The starting design is a nanobody set against an RsmD-family RNA methyltransferase from Mageeibacillus indolicus, mainly on the target's loops. All structures and all gains, losses and ties described here are computed estimates, not measurements.

Target: MPRVISGMARSIQLVCPKGRTTRPSADKTKEGIFNVLQARLSFAGLHVLDLFAGSGQLAIEALSRGAARATLVDRSNEARQAQIINLQKTHLTELADIYTTSVAGFLNQAAVRSEKFDLILMDPPYADLATFWQKNAAVLSSILSPGGILAVEGGKETELDKVVTDLQLFKHCHYGSAMVVFYMKNIIST

Starting nanobody: QVQLQESGGGLVQAGGSLRLSCAASERTDDIVDMGWFRQGPGKEREFAAAIRWNNGYTYYADSVKGRFTISRDNDKNTVYLQMNSLKPDDTAVYYCAAARRLIKLGPDNPEYYQYWGQGTQVTVSS

Here is the predicted structure of the unmutated complex.
Amino acid sequence: MPRVISGMARSIQLVCPKGRTTRPSADKTKEGIFNVLQARLSFAGLHVLDLFAGSGQLAIEALSRGAARATLVDRSNEARQAQIINLQKTHLTELADIYTTSVAGFLNQAAVRSEKFDLILMDPPYADLATFWQKNAAVLSSILSPGGILAVEGGKETELDKVVTDLQLFKHCHYGSAMVVFYMKNIIST
Amino acid sequence: QVQLQESGGGLVQAGGSLRLSCAASERTDDIVDMGWFRQGPGKEREFAAAIRWNNGYTYYADSVKGRFTISRDNDKNTVYLQMNSLKPDDTAVYYCAAARRLIKLGPDNPEYYQYWGQGTQVTVSS
């Protein structure tokens, strides 16, 4: 079972969506992601977007470490139920917004509304990542705040563009069977 | 380039109120935080308040918590500082500031901000 690693909700165990299994390296991957993030950003005031949120564990970790708001997007009702339970267990419900809708649909609406998120975390099904990225990387860039970070989890053979619009790859890390690719949004337009 | 224009300063009696405004010359789509700093006579510039543009999250210096309120109007590209229960120690030039990107510094650090207004004088008489 995944757990909160650090912050105000540290050590609280989280439930998984019914019908989903936790990857063996999930806690190690989450710890690795947040080690990279805390070296680059202050969490206070951040608005976090958690795409393919599942249990909400990435959003909850960010909130536990001091983020101001999180938006969780997953089309699955099972994910929604896990997110509600986990936000209640961690006492973070009032800092989170849950959207039970397609990620692509959410992104298009966020772009139309000119919404900005300071930190975007995404963990799509590994088989879907390449197609999702081709269709949506430009939109992800458009809704990321300048200096903000996008972290993308994929399988260990993941290959993504080094540059997409204003996104610049600055790090990739292996965590067991997972690889996480990190982008920063530059303030200079391409 | 963003230009910031402060207004609303002036002379007020202790215990009184003022509302400062800071208008940005362009849309603030590229602005991540806006804030207020102040510099009293012979003192270093110090943080007063800041607001995260995309979600309205607010930050306050301890010296102003409960007395000052920062707010924003996205449609007008304007940030406000409502200052209540003013004291003579609040006398300063108040500067509006804007940050264009997130970095490891917090909004209480003046090096976080790239754009600064000219300042508006606030004087609190006893």

Numbering runs sequentially along each chain. In the binder's CDR2, R52 and N54 engage target D118, while N55, Y57 and Y59 cover target A44, G45, H47 and A68. CDR3 lies against target P146 and G147 and reaches the Q38 to L41 stretch. This design is the first parent sequence, the one against which mutants are judged.

The first mutant changes V to F at position 32, R to Y at 52 and N to R at 54. V32 grazes target P146, R52 forms a salt bridge with target D118, and N54 hydrogen-bonds to that same aspartate. Predicted binding drops sharply. No reliable pose emerges, though losing the charge pair is a plausible cause.

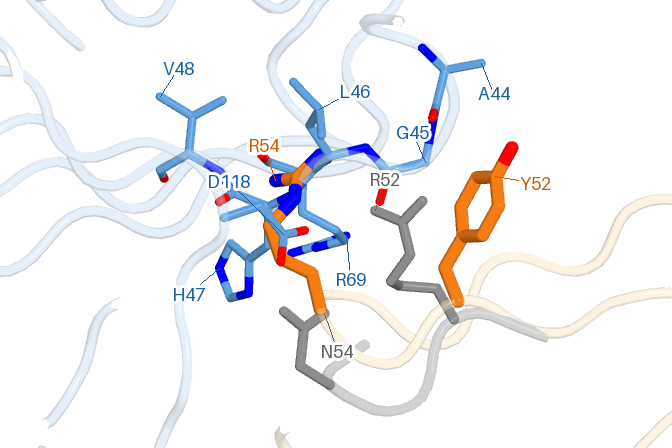
N to R at 54 and R to Y at 52, overlaid on the parent's pose near target D118, with old side chains gray, new ones orange and target residues blue. Dashes in these pictures mark polar contacts in a single prediction; the description keeps to bonds found in a majority of the models.

Next come V to Y at position 32, Y to R at 59 and I to L at 103. Y59 hydrogen-bonds to the backbone of target A44, while V32 and I103 only brush the target. With these substitutions, the complex is expected to be far less stable. The binder cannot be placed with confidence, leaving the cause open.

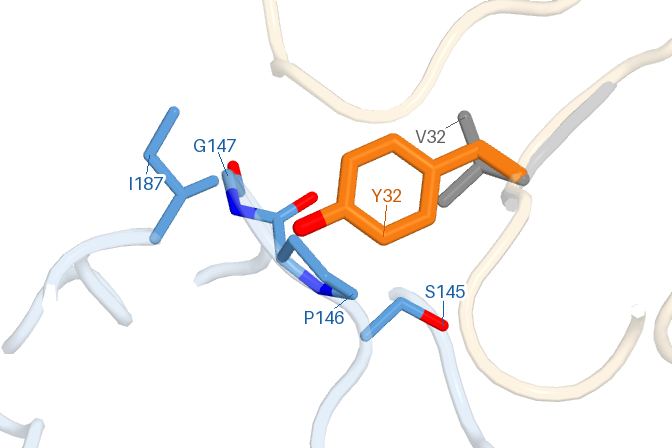
V to Y at 32, overlaid on the parent's pose near target P146.

Another mutant carries Y to K at position 59, L to E at 102 and I to H at 103. Y59 rests on target A44, I103 skims target R40 to S42, and L102 packs against target L46, D118 and G147. It is predicted to bind much less avidly than the parent sequence. Its pose is uncertain, but a glutamate beside target D118 could be repelled.

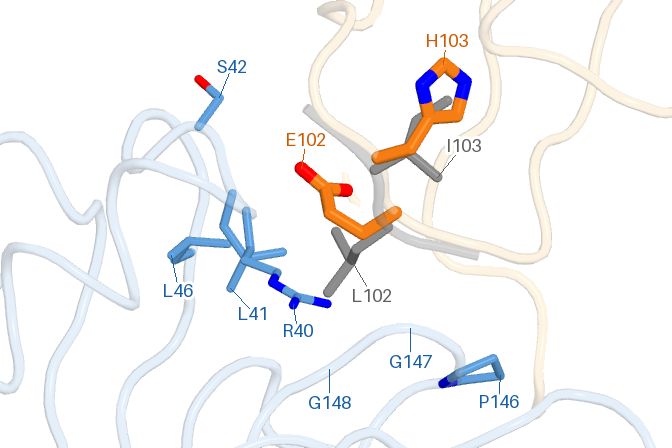
L to E at 102 and I to H at 103, overlaid on the parent's pose near target L41 and G147.

R to Y at position 52, Y to G at 59 and K to N at 104 replace residues that contact target D118, A44 and Q38, respectively. Together they strongly disfavor modelled binding. No dependable pose results, and any of these lost side chains could matter.

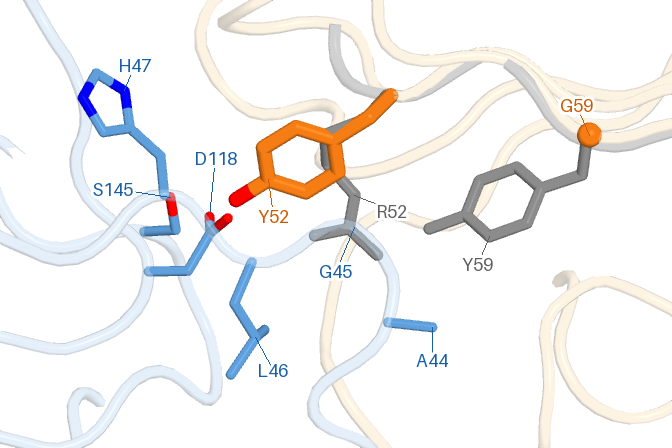
R to Y at 52 and Y to G at 59, overlaid on the parent's pose near target A44 and D118.

R to Y at position 52 is then paired with L to W at 102, altering residues that both touch target D118. The prediction is severely impaired binding. The placement is unresolved; tyrosine cannot supply a salt bridge, and tryptophan may be too bulky.

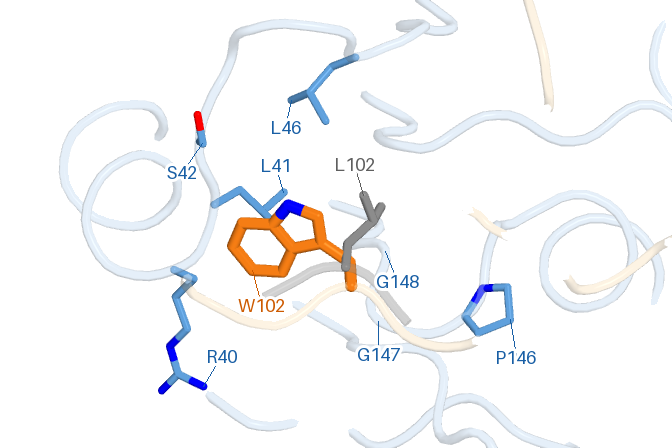
L to W at 102, overlaid on the parent's pose near target L46 and G147.

The following mutant has D to N at position 29, Y to N at 57 and R to T at 101. D29 grazes target K116, Y57 covers target G45 and A68, and R101 lies along target P146, G147 and I187. Computed affinity declines steeply. There is no trustworthy pose, but the shorter side chains at 57 and 101 may give up useful packing.

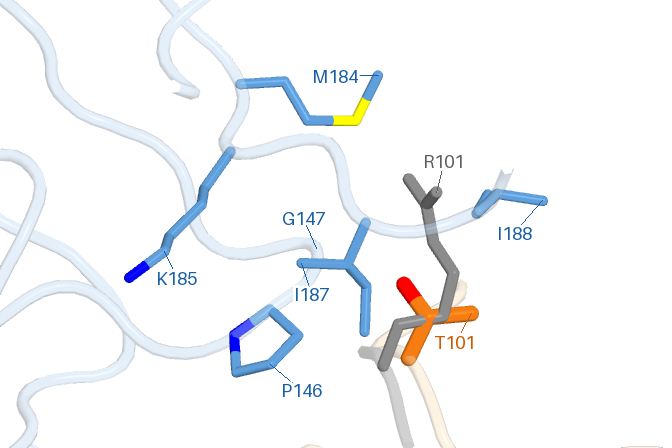
R to T at 101, near target P146 and I187.

N to S at position 54 comes with I to N at 103. N54 bonds to target D118 and the K116 backbone, while I103 hardly meets the target. Predicted binding rises, and this mutant becomes the parent sequence. S54 keeps the D118 hydrogen bond, and N103 pairs backbone to backbone with target S42. The smaller serine may let the loops settle closer, though the two substitutions cannot be separated.

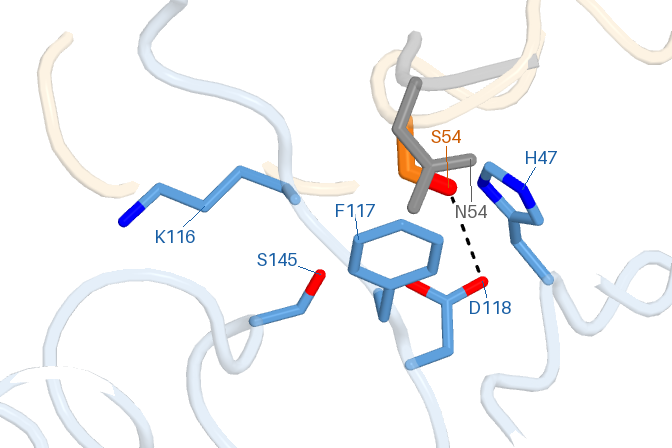
N to S at 54, near target K116 and D118.

On this parent, the substitutions are N to Q at position 55, Y to H at 59 and L to V at 102. N55 and Y59 bond to the backbone of target G45 and A44, and L102 packs on target D118 and G147. The complex is modelled as much less stable. The pose shifts: Q55 moves to target E115 and K116, H59 disengages, and S54 loses its bond to target D118. V102 keeps the leucine's contacts, suggesting the trouble lies in CDR2.

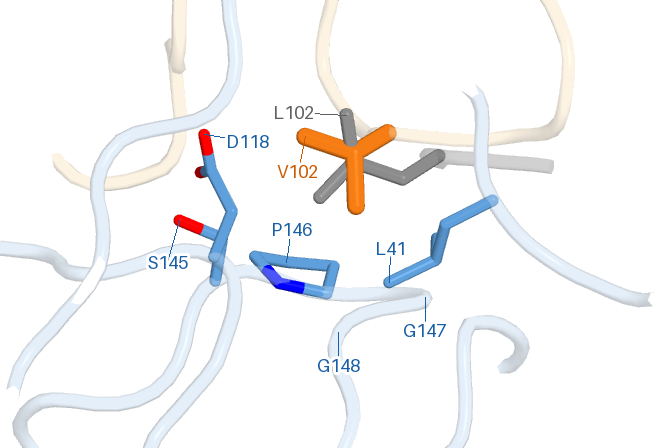
L to V at 102, near target L41, D118 and G147.

The next mutant takes V to P at position 32, Y to W at 59 and G to L at 106. V32 touches target P146, Y59 lies on target A44 and G45, and G106 skirts target S42. It should bind more avidly, by prediction, and all three substitutions are carried forward. P32 stays on target P146, W59 covers target G45 without the tyrosine's hydrogen bond, and L106 reaches target S42. Binder D30 and W53 also engage target K116, so the gain may be spread across the interface.

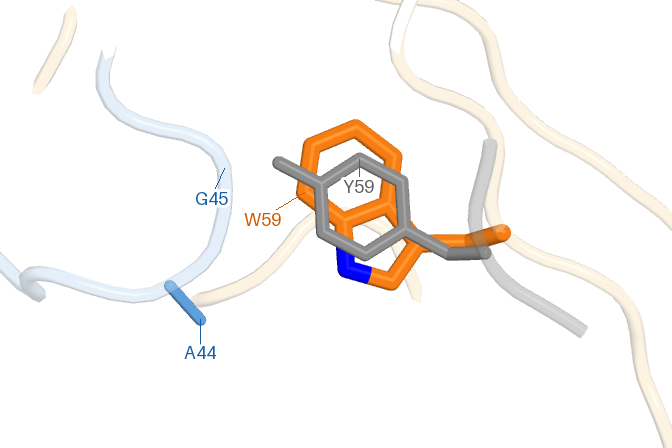
Y to W at 59, near target A44 and G45.

D to Q at position 29, R to L at 100 and L to Y at 102 replace two peripheral residues and the leucine whose backbone pairs with target P146. The set heavily disfavors predicted binding. L100 packs on target I187 and Y102 hydrogen-bonds to target D118, but the pose moves, and the backbone pairing and the salt bridges from binder D30 and R52 disappear. The larger ring may push the binder out of register.

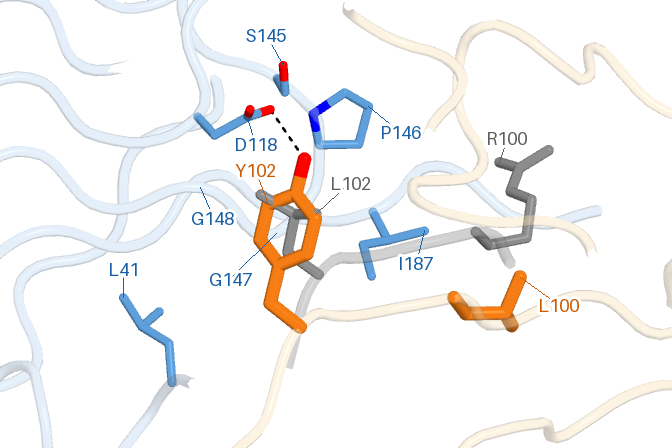
L to Y at 102 and R to L at 100, near target D118, G147 and I187.

Another mutant combines Y to I at position 57, N to F at 103 and K to Q at 104. Y57 covers target G45 and A68, while N103 and K104 pair with the backbone of target S42 and R40. Computed binding is greatly impaired. I57 and F103 make only glancing contact, and Q104 bonds to target A39 instead. Losing the ring's packing and the backbone pairing probably outweighs that new bond.

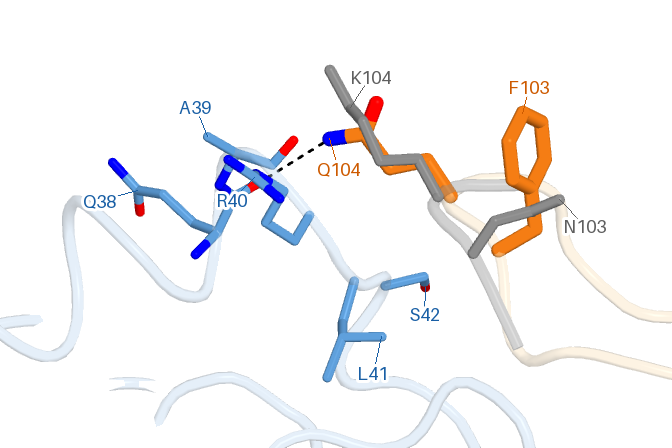
K to Q at 104 and N to F at 103, along target Q38 to S42.

Then come D to E at position 30, R to Y at 101 and D to S at 108. D30 forms a salt bridge with target K116, R101 rests on target P146, and D108 has no lasting contact. Predicted affinity improves, making this the parent sequence. E30 keeps the bridge, Y101 spans target P146 and I187, and S108 remains free. A ring suits that nonpolar patch, but its share of the gain is unknown.

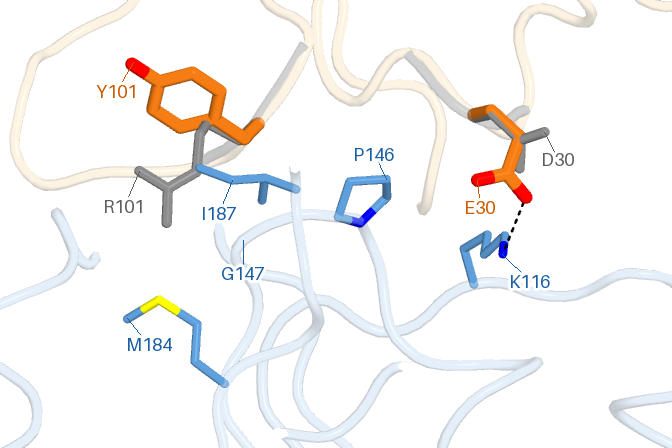
R to Y at 101 and D to E at 30, near target K116, P146 and I187.

Y to S at position 57, R to P at 100 and L to V at 102 alter residues that cover target G45 and A68, brush target P146, and pack on target G147, respectively. Modelled binding falls a long way. No convincing pose is found; serine offers little packing surface, and proline may distort CDR3.

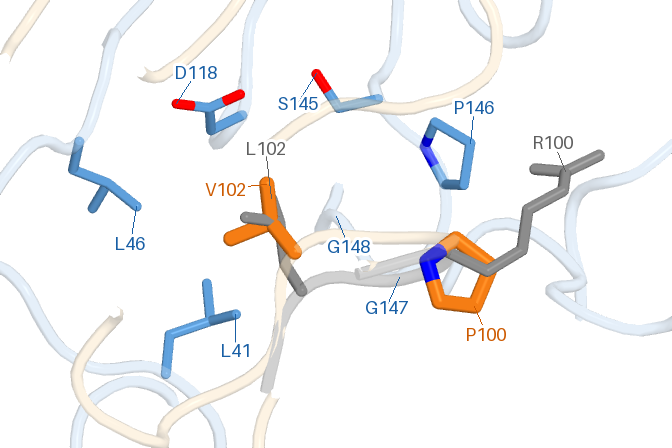
L to V at 102 and R to P at 100, overlaid on the parent's pose near target P146 and G147.

The next mutant has Y to R at position 101, which spans target P146 and I187, and L to V at 106, which now only grazes target S42 and A44. The complex is expected to be about as stable as before, and the parent stays. R101 still packs on target I187, and V106 skims target S42. This suggests the tyrosine was not the main source of the preceding gain.

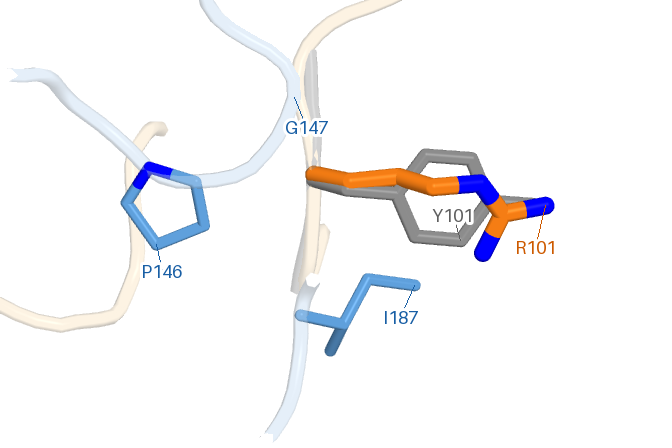
Y to R at 101, near target P146 and I187.

R to G at position 27 and N to D at 103 replace a residue at the edge of target S114 and the backbone partner of target S42. This mutant is predicted to bind far less avidly. Without a reliable pose, the contacts offer no explanation, though both substitutions make the binder more negative.

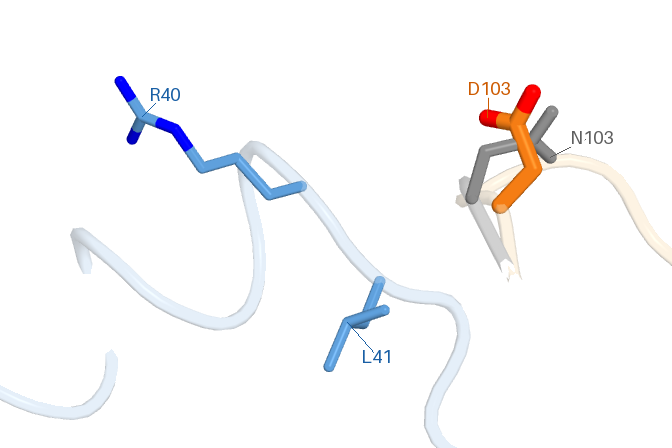
N to D at 103, overlaid on the parent's pose near target R40 and L41.

E to D at position 30, S to N at 54 and W to Y at 59 restore starting residues. E30 pairs with target K116, S54 contacts target H47, K116 and D118, and W59 covers target G45. The reversions strongly disfavor computed binding. The K116 salt bridge and D118 hydrogen bond survive, and Y59 bonds to target A44 again. However, binder positions 54 and 55 leave target H47, and P32 and W53 lose their packing, so a looser fit seems to be the cost.

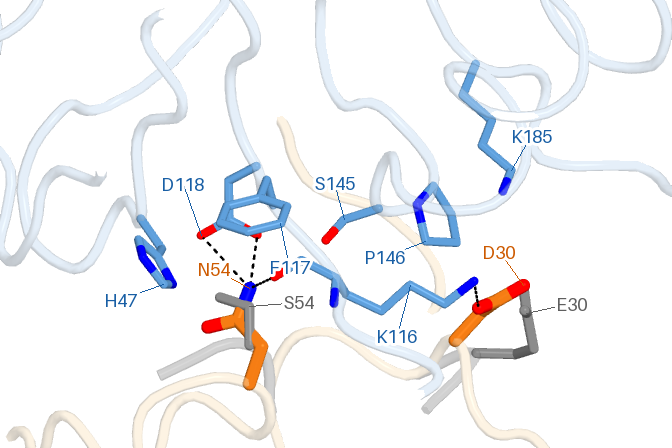
S to N at 54 and E to D at 30, near target H47, K116 and D118.

E to D at position 26, which barely reaches target T190, is combined with S to L at 54, between target H47, K116 and D118. The model gives badly impaired binding. D26 is out of contact, L54 touches only target K116, and binder E30, P32 and W53 lose their contacts. Leucine cannot replace the hydroxyl's bond to target D118 and probably crowds the site.

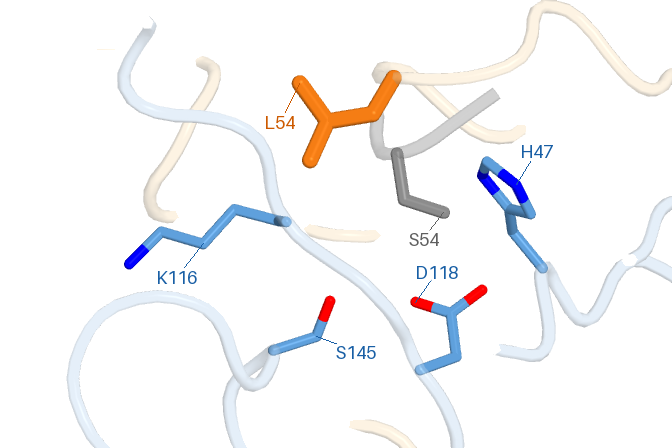
S to L at 54, near target H47, K116 and D118.

A further mutant carries D to N at position 29, E to D at 30 and S to H at 54. D29 brushes target S114 and K116, E30 pairs with that lysine, and S54 bonds to target H47 and D118. Predicted affinity declines. N29 disengages, D30 keeps the salt bridge, and H54 bonds to target D118 but loses target H47. Binder P32, W53 and N55 shed packing, much as they do with asparagine at 54, which suggests size matters even when the D118 bond is kept.

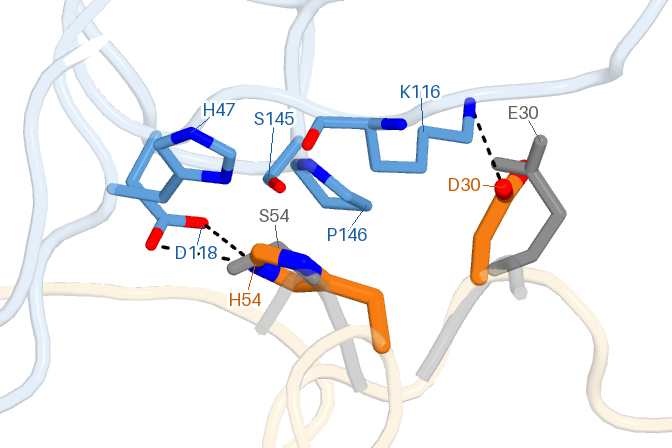
S to H at 54 and E to D at 30, near target H47, K116 and D118.

The best design overall is the last parent sequence, with E30, P32, S54, W59, Y101, N103, L106 and S108. Its interface is confidently modelled, and it is predicted to bind far better than the start.

Final nanobody: QVQLQESGGGLVQAGGSLRLSCAASERTDEIPDMGWFRQGPGKEREFAAAIRWSNGYTWYADSVKGRFTISRDNDKNTVYLQMNSLKPDDTAVYYCAAARYLNKLLPSNPEYYQYWGQGTQVTVSS

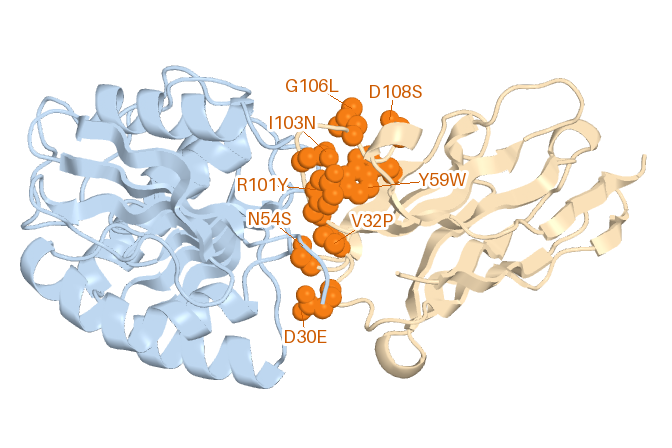
The final complex, with the target pale blue, the binder pale orange and side chains that differ from the start as orange spheres.

The predictions favor a binder that surrounds target D118 with arginine at 52, a small hydrogen-bonding serine at 54 and leucine at 102. Target K116 takes an acid at binder position 30 and packing from W53. The exposed backbone around target G45 suits N55 and aromatic rings at 57 and 59. In CDR3, binder positions 102, 103 and 104 pair with the backbone of target P146, S42 and R40, while 101 accepts tyrosine or arginine against target I187, and P32 in CDR1 packs on target P146.

The predictions argue against replacing R52 with tyrosine, enlarging position 54, placing bulk or negative charge at 102, or removing the ring at 57. Every substitution was tested in combination, so these preferences are inferences, but new hydrogen bonds did not make up for lost packing and backbone pairing.